The target was an ArsR family transcriptional regulator from Halobacteria.

Target sequence: MSGDSDDAELLALLEDDYAREILTATSAQPMSAERLSQHCDASDSTIYRRVDRLKDHDLIDEQTQFDPDGHHYSVYVSCLESVTVTFEDGEYRIELERRRPAEEDPADRFTRMWQDL

Starting nanobody, numbered sequentially along the chain: QVQLQESGGGLVQPGGSLRLSCAASGFTISTAIMYWVRQAPGEGREWVSVIYMYDGETYYADSVKGRFTIARDNVKNTLYLLMDSLKSDDTAVYYCAAMEFSISLGGKTAHWGQGTQVTVSS

Folding the sequences together gives this model.
Amino acid sequence: MSGDSDDAELLALLEDDYAREILTATSAQPMSAERLSQHCDASDSTIYRRVDRLKDHDLIDEQTQFDPDGHHYSVYVSCLESVTVTFEDGEYRIELERRRPAEEDPADRFTRMWQDL
Amino acid sequence: QVQLQESGGGLVQPGGSLRLSCAASGFTISTAIMYWVRQAPGEGREWVSVIYMYDGETYYADSVKGRFTIARDNVKNTLYLLMDSLKSDDTAVYYCAAMEFSISLGGKTAHWGQGTQVTVSS
């Protein structure tokens, strides 16, 4: 039973519309919290709360970027490849498959999205 | 209702220039990844250029680098392809395409224009 409360929290997170919107947008390209707030039409605090929960479950990665002036800022990239939910012996089991966001260069990301056109 | 309408194609001499336009309605193009894609007679579709959401980072196929420029006018909600130093190999139907990313659209949704013919001939 050690994983039941964590699985329940994960299901609740994936049910959340903002969490899914963030995952969807950051699967396409790295996005700052400002861009996510604009994309989701949500407050900064709403975005940060969801990002924090997503980070707690290793579903999103935070990367440091530098603007041309040398200031740094955070961007977020989805780590989620797939979610599998099974029901056995009266229990739900959630399995996550994650992808390695630090290894995906722009050409690979573009190729992945191109296949969907 | 989403619509993409290309224009600006035509017949041009080698070395010439054209500007293609893609007027979009039903969505905001800065919130989508926008593409120019071409298809020569008897060939498959070939991506030409891409502009990302919001920050507008751009990418080009090797065959057009340095000759073509993708641009986005968010006020007019219009995508452009500026084509310089045109070659006969650039002859194709050019399509505007968009990929939207939103949970209300089921994650990913593609939209295609009807295409505009570009012919480079001496």

All structures and binding effects described here were predicted by computer, not measured in a laboratory.

## Design 1: Y52R

The binder's Tyr52, in CDR2, rested against target Gln29. The predicted binding verdict on Y52R: much worse than the starting design, which remained the current lead. The variant could not be placed reliably on the target, so its contacts were unknown. The site may prefer an aromatic ring to a flexible, charged chain.

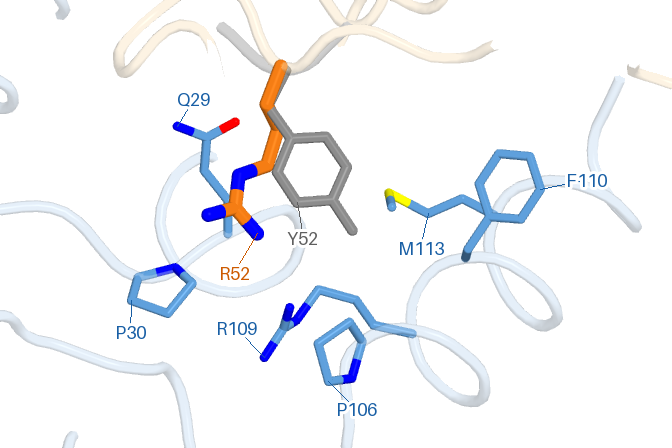
Y52R laid onto the earlier pose near target Gln29, Arg109 and Phe110, with the old side chain gray, the new one orange and target residues blue. Here and below, any dashes link polar atoms that lie close in one sampled model; the text counts only contacts that most of the models share.

## Design 2: I33E

Ile33, in CDR1, grazed target Ala28 and Gln29. Our read on I33E was a large predicted loss of affinity. No dependable pose emerged; a carboxylate may have been costly beside these uncharged residues.

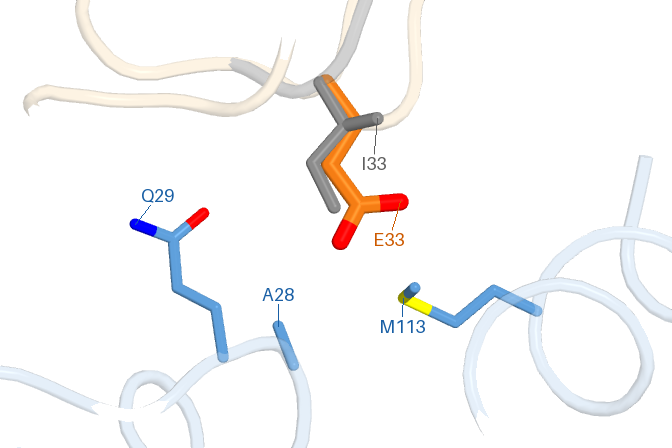
I33E laid onto the earlier pose, with target Ala28, Gln29 and Met113.

## Design 3: V50I

Val50, in CDR2, sat against target Phe110. V50I was expected to make a far poorer binder than the current lead. Its placement was uncertain, but since isoleucine adds only one carbon, space near Phe110 was probably tight.

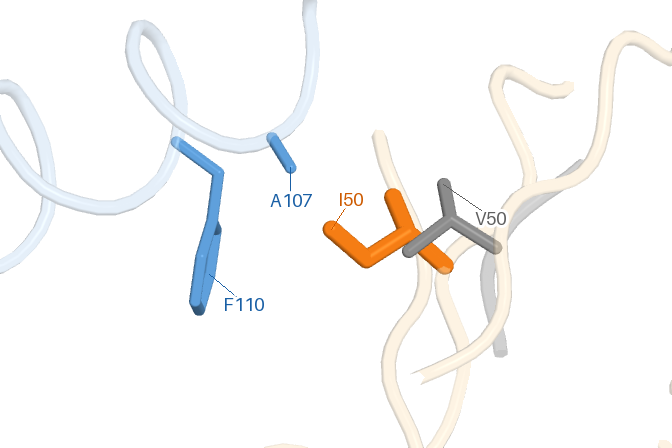
V50I beside target Ala107 and Phe110.

## Design 4: D55W

Asp55, in CDR2, made only light contact with target Arg35. D55W left the modelled hold on the target looser than the current lead's. The binding geometry was unresolved, though a bulky neutral ring would plausibly forfeit the attraction between aspartate and arginine.

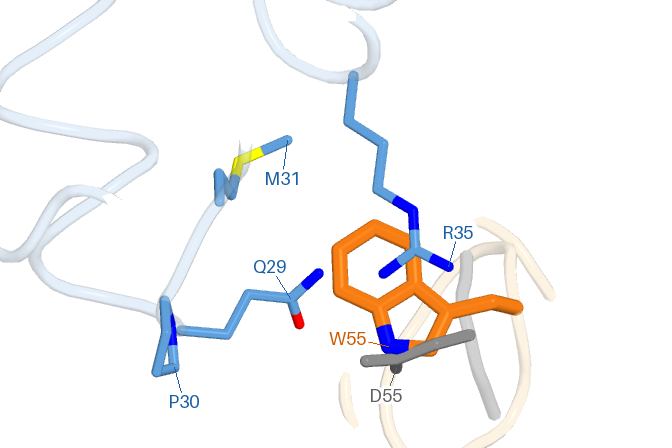
D55W near target Pro30, Met31 and Arg35.

## Design 5: Y54N

Tyr54, in CDR2, lay against target Met31, Arg35, Gln38 and His39, and hydrogen-bonded to His39. With Y54N, predicted binding fell sharply from the current lead. No trustworthy pose was found. Asparagine can form hydrogen bonds, but was probably too short to cover this patch.

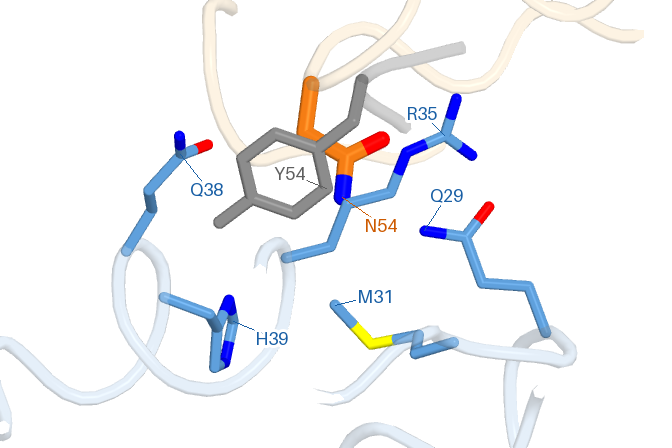
Y54N with target Met31, Arg35, Gln38 and His39.

## Design 6: M99I/S102G

In CDR3, Met99 contacted target Asp116 and Leu117, while Ser102 brushed target Glu21. The computed binding verdict on M99I/S102G: improved, making this the current lead.

Ile99 kept the Leu117 contact, and Gly102 lightly touched target Glu21, Thr24 and His39. Elsewhere, binder Arg45 gained contact with target Trp114, and binder Tyr52 and Tyr59 with target Phe110. A compact hydrophobic side chain and a more flexible loop may have helped the binder settle, but neither mutation was tested alone.

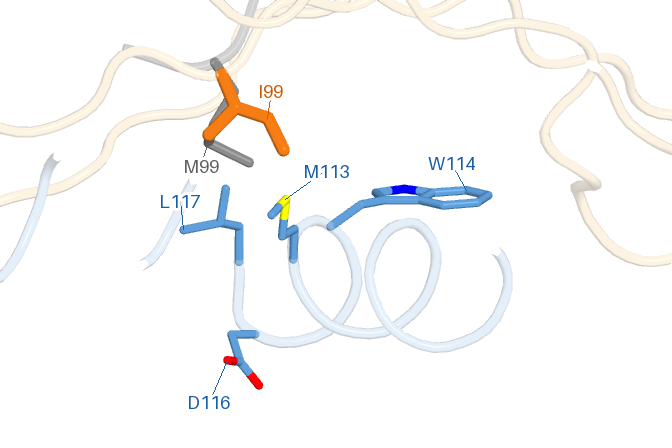
M99I near target Met113, Trp114, Asp116 and Leu117.

## Design 7: M53L

Met53, in CDR2, touched target Gln29 and His39 and made a backbone hydrogen bond to Gln29. We read M53L as a large loss in predicted affinity against the current lead. The complex could not be modelled with confidence. Branched leucine may not have fitted where flexible methionine could.

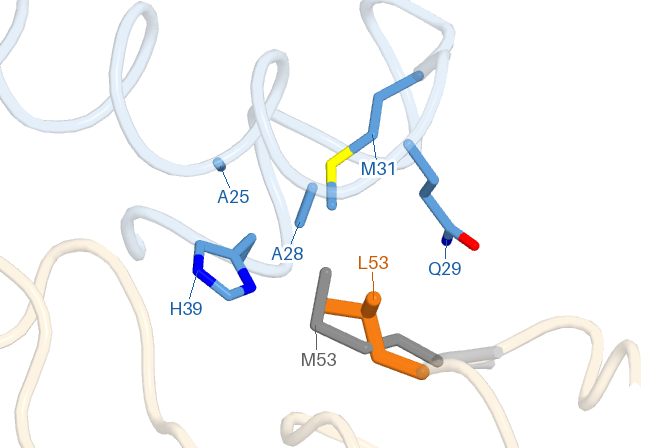
M53L beside target Ala28, Gln29 and His39.

## Design 8: Y54L

The binder's Tyr54 still covered target Met31, Arg35, Gln38 and His39, with its hydrogen bond intact. Y54L was predicted to bind far more poorly than the current lead. No reliable pose resulted. Hydrophobicity alone apparently could not replace tyrosine's flat ring and hydroxyl.

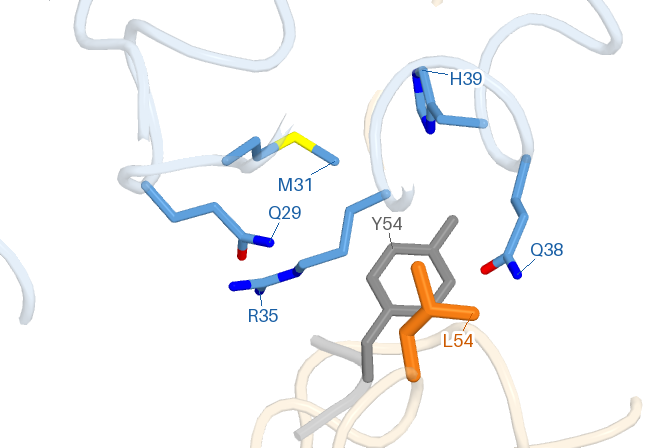
Y54L with target Met31, Arg35, Gln38 and His39.

## Design 9: M53R

This mutation replaced the binder's Met53, which lay against target Gln29 and His39. M53R left the computed hold much looser than the current lead's. Its contacts could not be established, but arginine probably brought too much bulk and charge to a confined site.

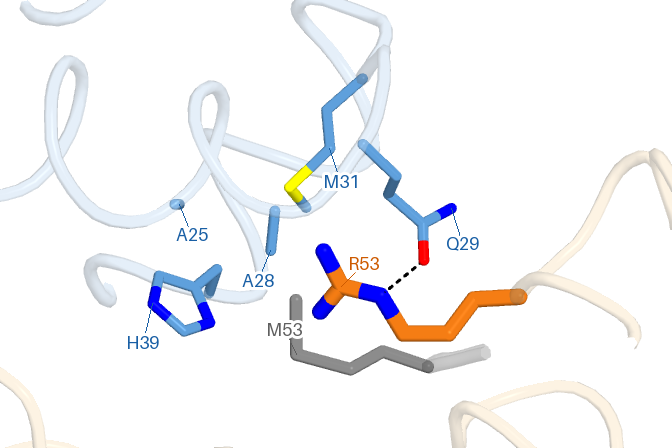
M53R near target Gln29, Met31 and His39.

## Design 10: K108R

Lys108, in CDR3, formed a salt bridge with target Asp116. With K108R, predicted binding was about level with the current lead, so lysine stayed. Arginine only skimmed target Met113, Asp116 and Leu117. Losing the salt bridge at little cost suggested that it had contributed little.

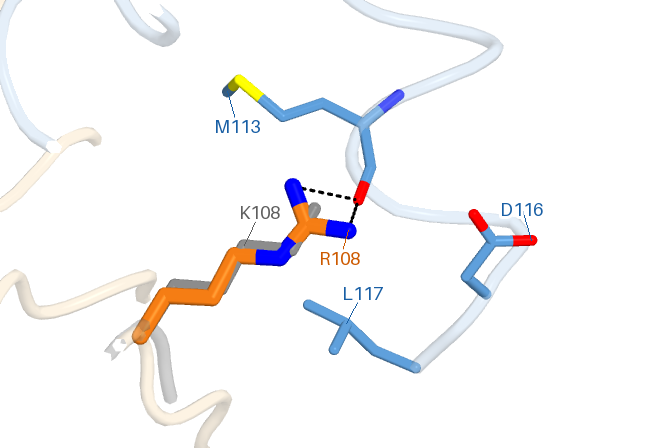
K108R beside target Met113, Asp116 and Leu117.

## Design 11: G102L

Gly102, in CDR3, lay just within reach of target Glu21, Thr24 and His39. The predicted binding verdict on G102L: worse than the current lead. Leucine kept only a faint contact with Glu21. It may have restricted the loop without adding useful packing.

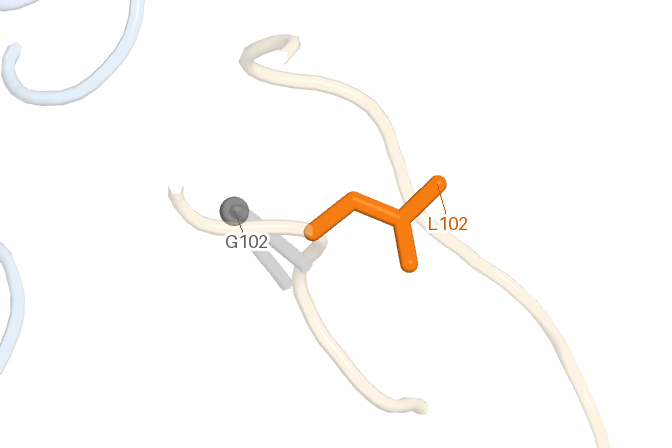
G102L with the old binder laid onto the new pose and no target residue near enough to draw.

## Design 12: D55Y/F101I

In the current lead, CDR2's Asp55 formed a salt bridge with target Arg35. CDR3's Phe101 rested on target Thr24 and Ala28 and made a backbone hydrogen bond to target His39. Our read on D55Y/F101I was a large drop in expected affinity.

Tyr55 contacted Arg35 without the charge pairing. Ile101 touched target Thr24, Ala25, Ala28 and His39 but lost the hydrogen bond, while binder Tyr35 gained contact with target Trp114. The lost polar interactions may have outweighed the new packing, though the blame could not be assigned to either mutation.

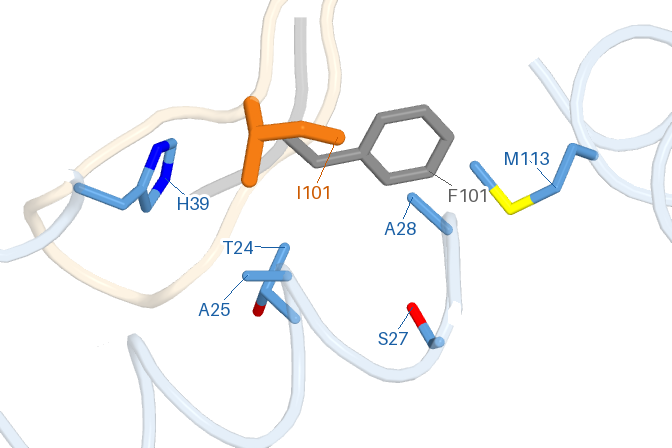
F101I with target Thr24, Ala25, Ala28 and His39.

## Design 13: V50R

The binder's Val50 still lay against target Phe110. V50R was modelled as a far poorer binder than the current lead. It gave no credible pose. Together with V50I, this suggested little room for a larger side chain, whether charged or hydrophobic.

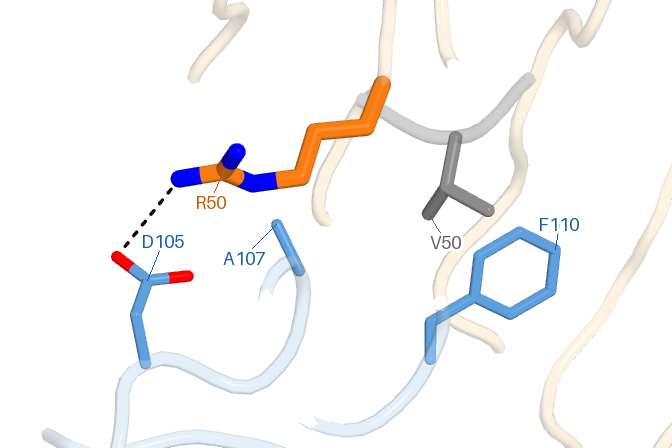
V50R near target Asp105, Ala107 and Phe110.

## Design 14: M53A

The binder's Met53 contacted target Gln29 and His39, with its backbone hydrogen-bonded to Gln29. M53A left the predicted hold tighter, and this design became the current lead.

Alanine kept the hydrogen bond but gave up methionine's packing. Binder Ile33 now pressed against target Gln29, and binder Tyr35 against target Trp114. Binder Val37 shifted from Trp114 to target Phe110, while binder Arg45 and Val50 lost their respective contacts with those two residues. Given the leucine and arginine results, the backbone bond probably mattered most here, and a small side chain may have allowed better seating.

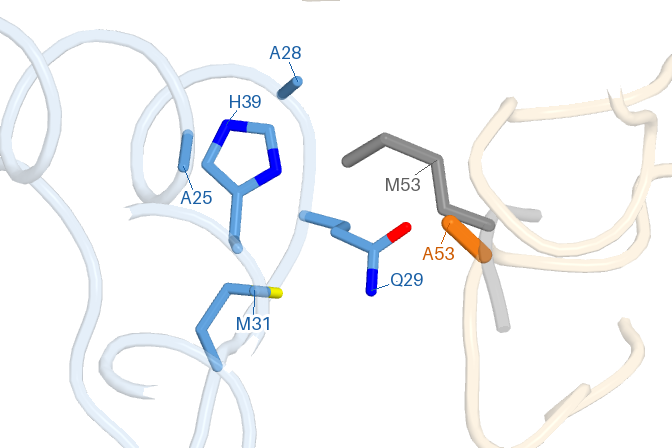
M53A beside target Ala28, Gln29 and His39.

## Design 15: Y54F

The binder's Tyr54 continued to span target Met31, Arg35, Gln38 and His39, hydrogen-bonding to the last. With Y54F, computed binding dropped far below the current lead. The ring still met Met31, Arg35 and His39, but the hydrogen bond and the Gln38 contact disappeared. With asparagine and leucine also faring badly, the site appeared to need a hydroxyl held in place by the ring.

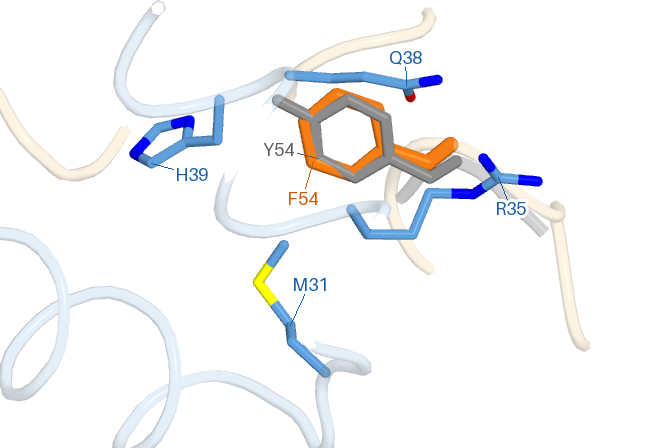
Y54F with target Met31, Arg35, Gln38 and His39.

## Design 16: Y35F

Tyr35, in CDR1, sat against target Phe110 and Trp114. The predicted binding verdict on Y35F: roughly steady, so the current lead kept tyrosine.

Phe35 retained only Phe110. Binder Val37 moved from Phe110 back to Trp114, and binder Val50 and Tyr52 picked up Phe110. Binder Trp47 lost target Pro106, and binder Ile99 lost Trp114. These exchanges may have balanced out, and the hydroxyl seemed dispensable.

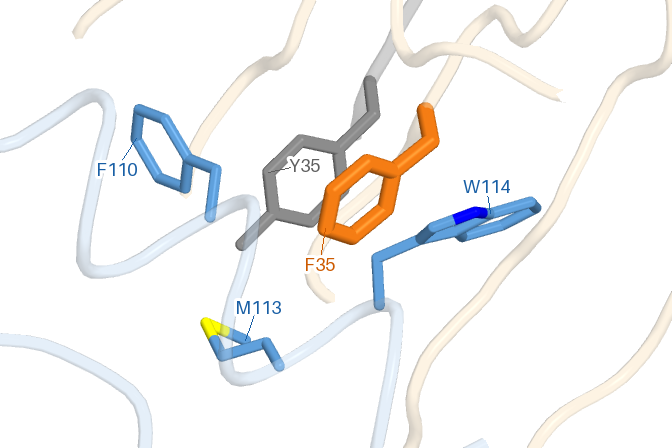
Y35F near target Phe110, Met113 and Trp114.

## Design 17: K108M

In the current lead, binder Lys108 lay along target Met113 and Leu117 and hydrogen-bonded to the Met113 backbone. We read K108M as a gain in predicted affinity, and it was carried forward. Methionine nestled against target Ser27, Ala28 and Met113. Since arginine had made little difference, an uncharged hydrophobic chain probably suited this largely nonpolar spot better than either positive residue.

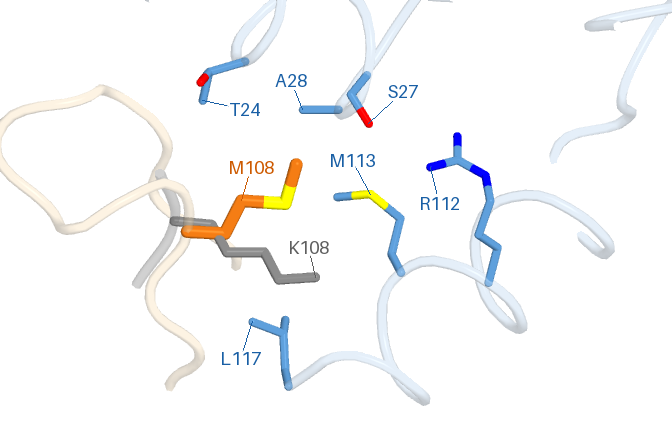
K108M beside target Ser27, Ala28 and Met113.

## The resulting binder

The best design carried M53A/M99I/S102G/K108M. It was predicted to bind far better than the starting nanobody, with a confidently modelled interface.

Final sequence: QVQLQESGGGLVQPGGSLRLSCAASGFTISTAIMYWVRQAPGEGREWVSVIYAYDGETYYADSVKGRFTIARDNVKNTLYLLMDSLKSDDTAVYYCAAIEFGISLGGMTAHWGQGTQVTVSS

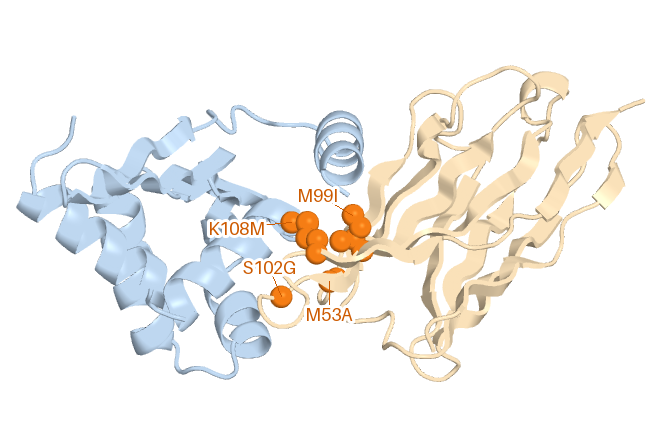
The whole final complex, with the target pale blue, the binder pale orange and side chains that differ from the start as orange spheres.

## What the predictions favor

Around target Met31, Arg35, Gln38 and His39, the predictions favored binder Tyr54 with both its ring and its hydroxyl. Beside it, they favored a small residue at binder position 53, keeping the backbone bond to target Gln29, and probably Asp55 opposite Arg35. Binder Ile33 and Tyr52 also lay against Gln29, and Tyr52 hydrogen-bonded to target Arg109.

The target's Phe110, Met113, Trp114 and Leu117 suited aromatic and nonpolar partners, supplied by binder Tyr35, Val37, Trp47, Ala97, Ile99, Ala110 and Trp112. Methionine was favored over a positive charge at binder position 108, while Ile99 and Gly102 were supported as a pair. Binder Phe101 covered target Ala25, Ala28 and His39, and binder Ile103 made a backbone hydrogen bond to target Glu21.

On the binder, the predictions argued against replacing Tyr54, enlarging Val50, or placing glutamate at 33, arginine at 52, leucine or arginine at 53, tryptophan at 55 or leucine at 102. They also disfavored the combination D55Y/F101I.